Reading a nanobody interface on a C-type lectin domain

The target is a C-type lectin domain-containing protein from the Characiphysae, a group of fishes, and the sequence may represent just one domain of it.

Target sequence: MLPLFFPDKLILINQQLTWWESLTYCRNHHHDLVSVCTEEMQLWVKEVTQNASTEHVWLGLRHDCAQRIWFWVVGSIICYQGWAPGNGTWNEDCSHEKRSGAVQSGGEQKWIELPESQKPRAFICSTYDG

The site has two neighbouring parts. One is an extended stretch near the N-terminus, running from Phe6 through a strand (Asp8 to Ile13) to Asn14. The other is a helix face displaying the hydrophobic Leu43, Trp44 and Val48 along with the acidic Glu40 and Glu47.

Our binder is a nanobody of 123 residues, numbered sequentially along the chain rather than by an antibody scheme.

Starting design: QVQLVESGGGLVQAGGSLRLSCAASGFTDEPVTDGWYRQAPGKEREFVAAIRIGDGNTYYADSVKGRFTISRDNAKNTVYLQMNSLKPEDTAVYYCAVITLRRGPDIVLNFYWGQGTQVTVSS

Folding the sequences together gives this model.
């Protein structure tokens, strides 16, 4: 399990896109959808989401049905527990649409699992400088 | 141009105390949080503490909670880290960090880093 590089910027993009569109956007304009591997990175995510245009904000978090695990798209397995109760189980029912992770923009600002092609949402990109 | 100047590092015996300072200037975006991170040889940089400028809320890594205190002098744009009950495990280069926020159609957090100050805790 490799820790993630610490980003130079977190950018909340209020343009509302599906999860896959959001990933493509971040990879074309920045580096990636944000990964949250530490409690302090969760703090920064909370800071940047305070004015999000949607109730939930996409993270770089996705379920892999072949291995039945949640992972960060940068290649890390879950390294910090930020899930809201009842979300993020390793034992997801893979007979339905694939699921991706989002953070609540208000309230407890925990992570929830959502169908990846569902309603477009704001998202957070991260940027790394060497 | 952004400048972060750390001071206060040094050699101290276990159980001792040190106070780090970081003076910050030159930002064009609004500073919203100051922090301290540290990096021991062969390890990744890790979070130590942060203080939010607007409300003064503080956050600490579990490894330093109860021993370290972060504080800020808003008039001087200076953040402090009071380190008490130091342990050999606290040996590291300590980096000041300033987090700025730019608002617009998108919201941008930027992280700025100082050059670091060495803290060595001998047993």
């Amino acid at each position: 399990m490799l820790p993630l590089f610490f980003p130079d910027k977190l950018i909340l993009i209020n343009q509302q896109l599906t999860w896959w569109e959001s990933l493509t956007y971040c990879r074309n304009h920045h580096h990636d959808l944000v990964s949250v591997c530490t409690e302090e990175m969760q703090l920064w995510v909370k800071e940047v989401t305070q004015n999000a245009s949607t109730e939930h904000v996409w993270l770089g978090l996705r379920h892999d049905c072949a291995q039945r695990i949640w992972f960060w798209v940068v290649g890390s397995i879950i390294c910090y527990q930020g899930w809201a109760p009842g979300n993020g189980t390793w034992n997801e029912d893979c007979s339905h649409e694939k699921r991706s992770g989002a953070v609540q923009s208000g309230g407890e600002q925990k992570w929830i699992e959502l169908p990846e092609s569902q309603k477009p949402r704001a998202f957070i990109c991260s940027t790394y400088d060497g | 141009q952004v400048q972060l100047v750390e001071s206060g590092g040094g050699l101290v015996q276990a159980g001792g105390s040190l106070r780090l300072s970081c003076a910050a200037s030159g930002f064009t975006d609004e500073p919203v949080t100051d922090g301290w991170y540290r990096q021991a040889p062969g390890k990744e940089r890790e979070f130590v503490a942060a203080i939010r400028i607007g409300d003064g809320n503080t956050y600490y890594a579990d490894s330093v909670k109860g021993r370290f205190t972060i504080s800020r002098d808003n008039a001087k744009n200076t953040v402090y880290l009071q380190m008490n009950s130091l342990k050999p495990e606290d040996t590291a280069v300590y980096y000041c960090a300033v987090i700025t926020l730019r608002r617009g159609p998108d919201i941008v957090l930027n992280f700025y880093w100082g050059q670091g100050t060495q803290v060595t805790v001998s047993s």

At the outset, the binder's CDR3 lies along the target strand, with Ile107, Leu109 and Phe111 hydrogen bonding backbone to backbone with target Leu12, Leu10 and Asp8. Binder residues from CDR1, CDR2 and the framework cover the helix. Each round makes one or more substitutions in the current lead, the best design so far, and is judged against it. However plausible they look, all the structures and binding effects here are computed, not measured.

1. Problem: What happens to binding in the Leu109→Tyr variant? Solution: It is predicted to go down. In CDR3, Leu109 sits between strand and helix, touching target Leu10, Trp44, Glu47 and Val48. Tyrosine keeps the backbone hydrogen bond, but its side chain reaches only Glu47 and Val48. Binder Phe111 picks up target Leu10, while binder Tyr37 loses target Phe6 and binder Ile107 loses target Val48. A long, flat ring probably fits this space less well than a branched aliphatic group. We keep the starting design.

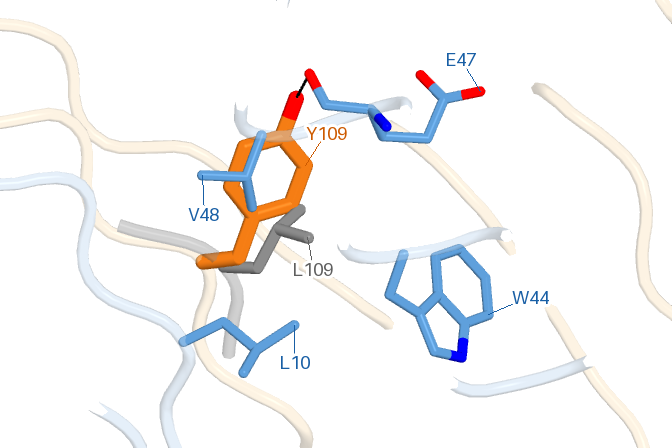
Leu109→Tyr beside target Leu10, Trp44, Glu47 and Val48, with the old side chain gray, the new one orange and target residues blue. Only one of the repeated predictions is pictured each time, with dashes for its possible hydrogen bonds; the discussion ignores those that don't recur across predictions.

2. Problem: Up, down or flat: where does binding go after Arg52→Lys/Asn110→Asp? Solution: Up, by prediction. In CDR2, lysine preserves the salt bridge that Arg52 makes with target Glu47. In CDR3, Asn110 rests against target Lys9, and aspartate keeps that contact while adding a salt bridge. The new charge pair is a tempting explanation, but two residues change together, so neither can claim the gain alone. This variant becomes the current lead.

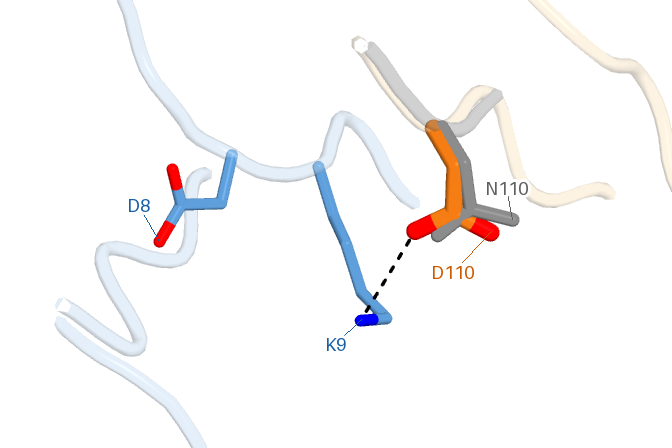
Asn110→Asp with target Asp8 and Lys9.

3. Problem: Would ordering Asp110→Arg give us a better binder than we have now? Solution: Yes, a better one is expected. Arginine still lies against target Lys9, but it gives up the salt bridge and puts two positive charges close together. The contacts do not explain the improvement. They do tell us that pairing charges with Lys9 is not required. Arg110 joins Lys52 in the current lead.

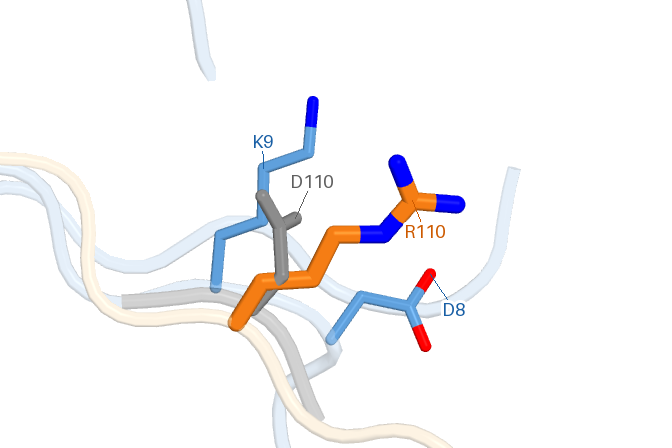
Asp110→Arg next to target Asp8 and Lys9.

4. Problem: How should we rate Leu109→Tyr, now with Lys52 and Arg110 in place? Solution: Very harmful to binding, most likely. This time tyrosine retains the leucine's backbone bond to target Leu10 and its contacts with target Trp44, Glu47 and Val48. Only the contact between binder Tyr59 and target Leu43 disappears, which hardly accounts for so large a drop. Since tyrosine fares worse in both backgrounds, we can infer that touching the same neighbours is not the same as fitting among them. Leu109 stays.

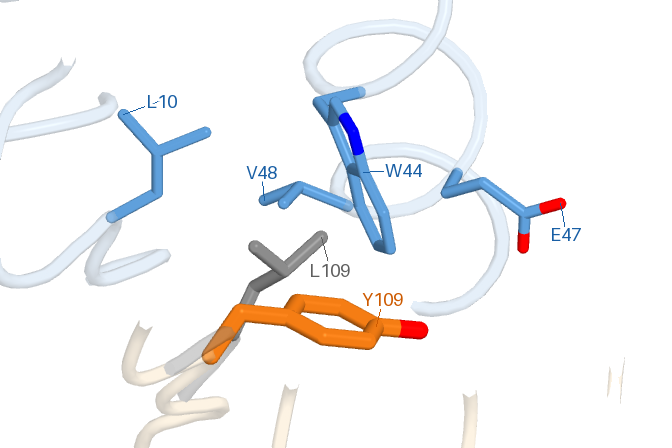
Leu109→Tyr among target Leu10, Trp44, Glu47 and Val48.

5. Problem: Would the Lys52→Arg variant be a stronger or a weaker candidate for binding the target? Solution: Neither; it is predicted to be about equivalent. Both side chains are long and positively charged, and both form the salt bridge to target Glu47. This suggests that the gain in round 2 owes more to position 110, although the residue there has since changed. The current lead keeps Lys52.

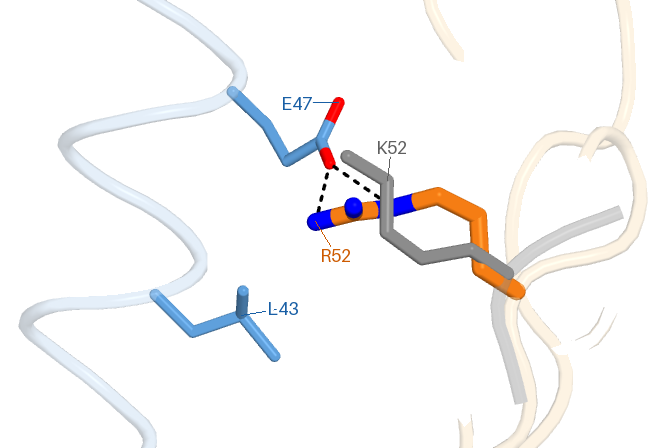
Lys52→Arg near target Leu43 and Glu47.

6. Problem: What does Lys52→His/Leu109→Trp do to binding? Solution: It greatly weakens predicted binding, and the nanobody is modelled in a different position on the target. His52 has no salt bridge to target Glu47 and instead touches and hydrogen bonds with target Ser76. Trp109 leaves the strand and helix for target Trp20, Phe71 and Val73, bonding to the backbone of Val73. Losing a dependable positive charge and crowding the leucine's space could each disrupt the original arrangement, and this pair cannot separate the two. Neither substitution is kept.

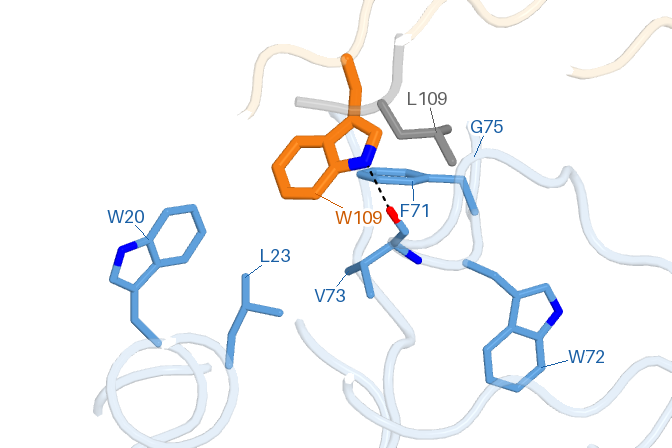
Leu109→Trp with target Trp20, Leu23, Phe71, Trp72, Val73 and Gly75, the old binder laid onto the new pose.

7. Problem: What happens to binding in the Lys52→Asn variant? Solution: It likely goes down a long way. The prediction no longer places the nanobody with any certainty, so there are no new contacts to read. Asparagine is short and neutral, and cannot replace the lysine's salt bridge to target Glu47. With lysine and arginine interchangeable, the natural inference is that this position needs a positive charge with enough reach. Lys52 remains.

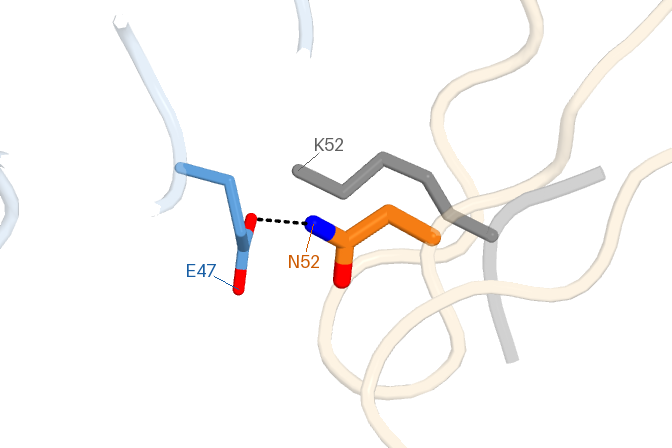
Lys52→Asn with target Glu47.

8. Problem: Is binding up, down or flat after Leu101→Phe? Solution: Sharply down, in the prediction. Leu101, in CDR3, only grazes target Glu47, and phenylalanine makes similarly faint contact with target Glu47 and Gln50. So small a difference does not explain the result. The ring might disturb the shape of the loop, but that is conjecture. We retain Leu101.

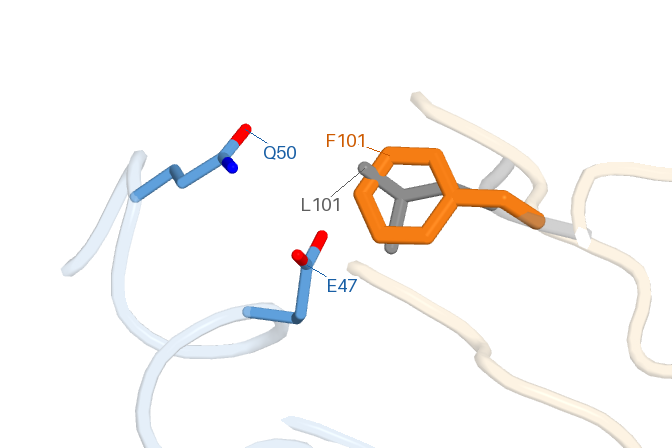
Leu101→Phe near target Glu47 and Gln50.

9. Problem: If we ordered Thr33→Trp, would we have a better binder? Solution: Yes, the prediction is for a better binder. The small threonine in CDR1 touches only target Trp44. Tryptophan spreads across target Leu43, Trp44 and Glu47 and hydrogen bonds to Glu47, while binder Ala50 also comes into contact with Trp44. An indole offers a broad nonpolar face and an NH donor, which plausibly suits a helix where hydrophobic residues sit beside a carboxylate. Trp33 enters the current lead alongside Lys52 and Arg110.

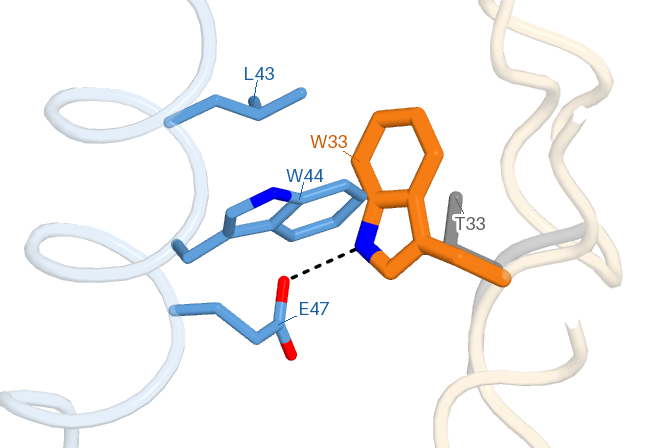
Thr33→Trp against target Leu43, Trp44 and Glu47.

10. Problem: With Trp33 present, how does Lys52→Arg rate as a modification to binding? Solution: Neutral, most likely. Arginine again takes over the salt bridge to target Glu47. Even with the tryptophan engaging that same glutamate, charge and reach seem to matter more than which basic group supplies them. The current lead is unchanged.

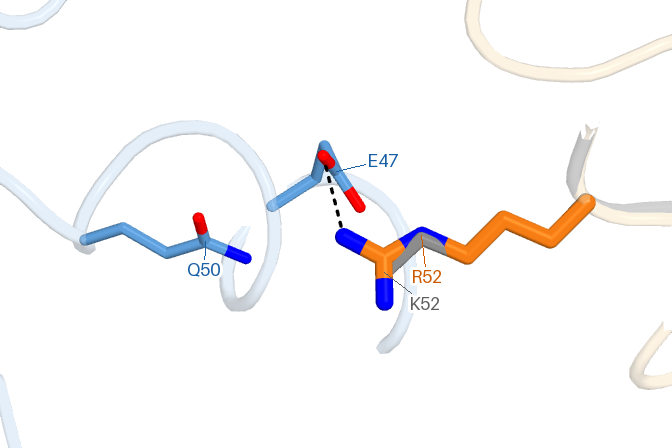
Lys52→Arg beside target Glu47 and Gln50.

11. Problem: Is Tyr59→Asn/Asp106→Glu a stronger or a weaker candidate? Solution: Neither; its modelled binding seems equivalent. In CDR2, asparagine maintains the tyrosine's contact with target Leu43. In CDR3, Asp106 touches target Ile13 and hydrogen bonds to the backbone of target Asn14, whereas the longer glutamate touches target Ile11 and Ile13 and bonds to target Tyr25. Binder Arg103 gains a hydrogen bond to target Asn51, and binder Pro105 loses its backbone bond to Asn14. These exchanges may simply balance out, and we carry neither substitution forward.

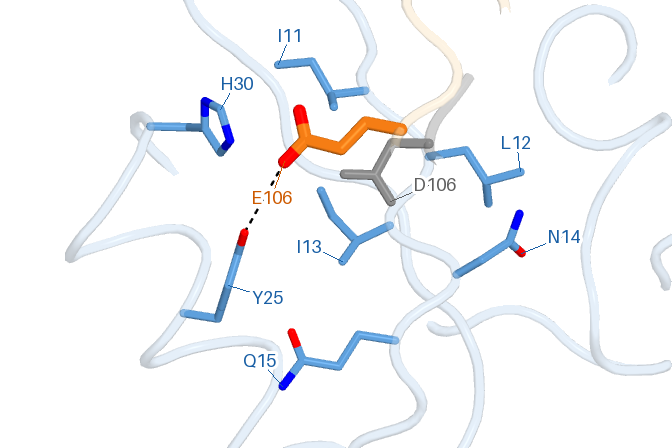
Asp106→Glu with target Ile11 through Gln15, Tyr25 and His30.

12. Problem: What does Leu109→Asp/Phe111→Leu do to binding? Solution: It is expected to weaken binding severely, and no trustworthy arrangement of the complex emerges. In the current lead, both CDR3 residues pair with the target strand and lean on target Trp44. Aspartate would put a negative charge in largely hydrophobic surroundings next to target Glu47, and leucine would remove the aromatic ring at 111. Either could contribute, and we cannot divide the blame. Both substitutions are dropped.

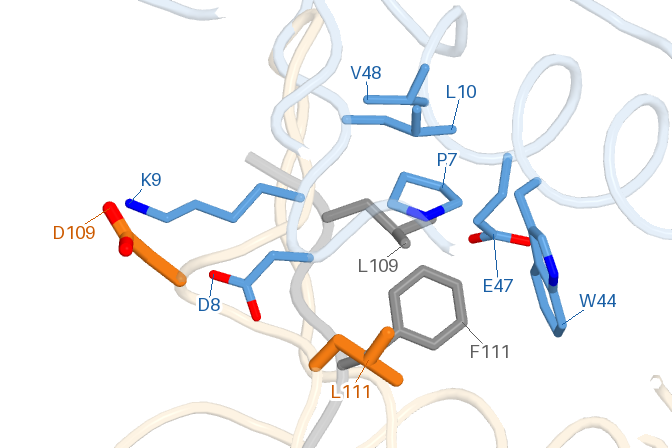
Leu109→Asp/Phe111→Leu laid onto the earlier design's pose, with target Pro7 through Leu10, Trp44, Glu47 and Val48.

13. Problem: What happens to binding with Trp33→Ile/Arg110→Asn? Solution: It likely goes down. Isoleucine still touches target Trp44 and Glu47, but loses target Leu43 and the hydrogen bond to Glu47. Asn110 lies against target Lys9, as arginine does. Binder Tyr37 loses its contact with target Glu40 and its hydrogen bonds to Glu40 and Trp44, though binder Leu109 gains target Leu10 and binder Phe111 gains target Pro7 and Asp8. A looser hold on the helix would fit round 9, but position 33 is not isolated here. The current lead stands.

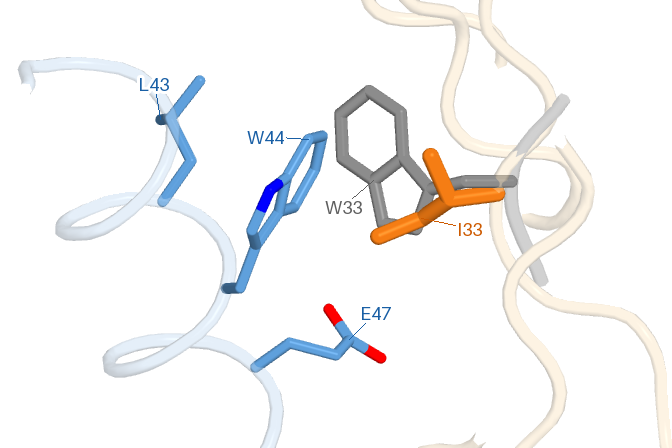
Trp33→Ile facing target Leu43, Trp44 and Glu47.

14. Problem: Up, down or flat after Tyr59→Arg/Arg110→Asn? Solution: Predicted binding is roughly flat. Arg59 keeps the contact with target Leu43, and Asn110 the contact with target Lys9. Binder Phe111 gains target Asp8, while binder Ala50 loses target Trp44. Unless the two substitutions offset each other, asparagine at 110 costs little, which points to the loss of Trp33 as the likelier cause in round 13. We stay with the current lead.

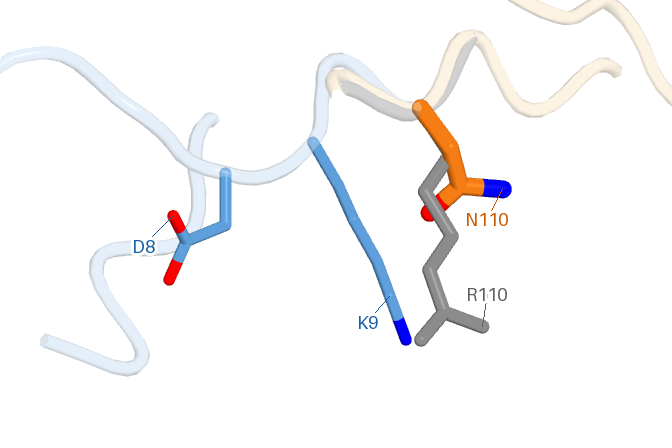
Arg110→Asn alongside target Asp8 and Lys9.

15. Problem: Would ordering Tyr59→Phe get us a better binder? Solution: No, an equivalent one is expected. Without the hydroxyl, the ring still meets target Leu43 and now also touches target Glu39 and Glu40, to no evident benefit. Asparagine, arginine and phenylalanine all reach Leu43 in variants that hold level, so this position appears permissive. Tyr59 stays.

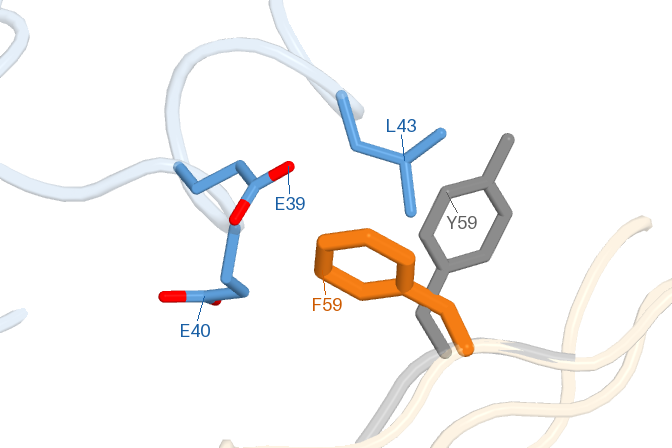
Tyr59→Phe near target Glu39, Glu40 and Leu43.

16. Problem: How would you rate Phe111→Met as a modification to binding? Solution: Harmful, according to the prediction. Methionine preserves the backbone bond to target Asp8 and the contact with target Trp44, but binder Ala50 loses Trp44 and binder Val108 loses target Lys9. A rigid aromatic ring probably supports this junction better than a flexible chain, a reading also consistent with the leucine variant in round 12. We keep Phe111.

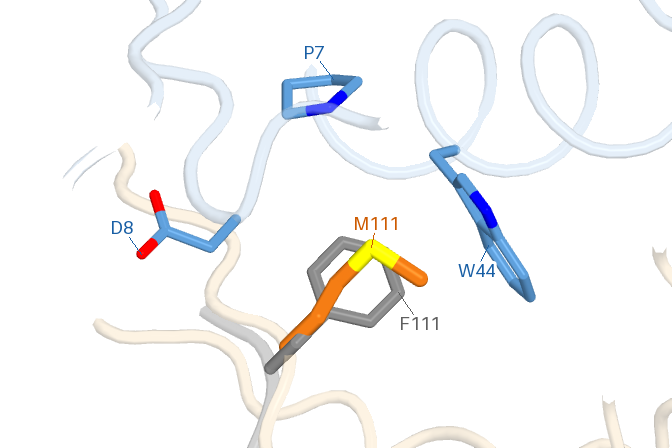
Phe111→Met with target Pro7, Asp8 and Trp44.

The best design overall is the one from round 9, which differs from the start by Thr33→Trp/Arg52→Lys/Asn110→Arg. Its predicted binding is far better than the starting design's, and its interface is modelled with confidence.

Final design: QVQLVESGGGLVQAGGSLRLSCAASGFTDEPVWDGWYRQAPGKEREFVAAIKIGDGNTYYADSVKGRFTISRDNAKNTVYLQMNSLKPEDTAVYYCAVITLRRGPDIVLRFYWGQGTQVTVSS

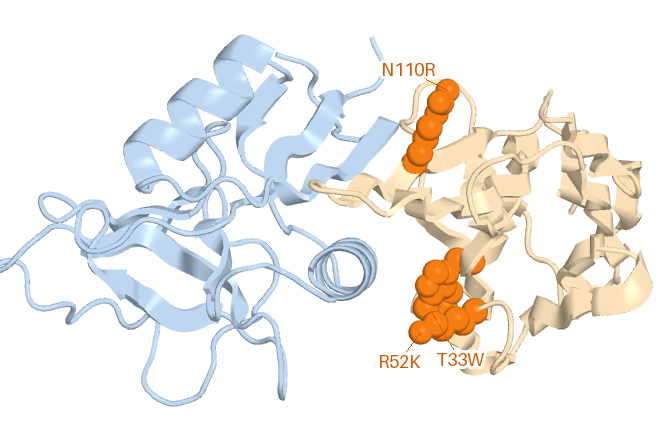
The whole final complex, with the target pale blue, the binder pale orange and the side chains that differ from the start as orange spheres.

So what does this target want? The predictions favor a binder that pairs its CDR3 backbone with the target strand through positions 107, 109 and 111, and surrounds target Trp44 with nonpolar side chains. They favor leucine at binder position 109, phenylalanine at 111, tryptophan at 33 to span the helix and hydrogen bond to target Glu47, and lysine or arginine at 52 to form a salt bridge with that glutamate. Binder Tyr37 and Phe47 also cover the helix, though neither is varied here. Position 59 looks tolerant, and at 110 arginine is preferred to aspartate, with no need for a salt bridge to target Lys9.

The predictions disfavor tyrosine at binder position 109, a short neutral residue at 52, methionine at 111 and phenylalanine at 101. Tryptophan or aspartate at 109, histidine at 52, leucine at 111 and isoleucine at 33 are also suspect, although each appears only alongside another substitution.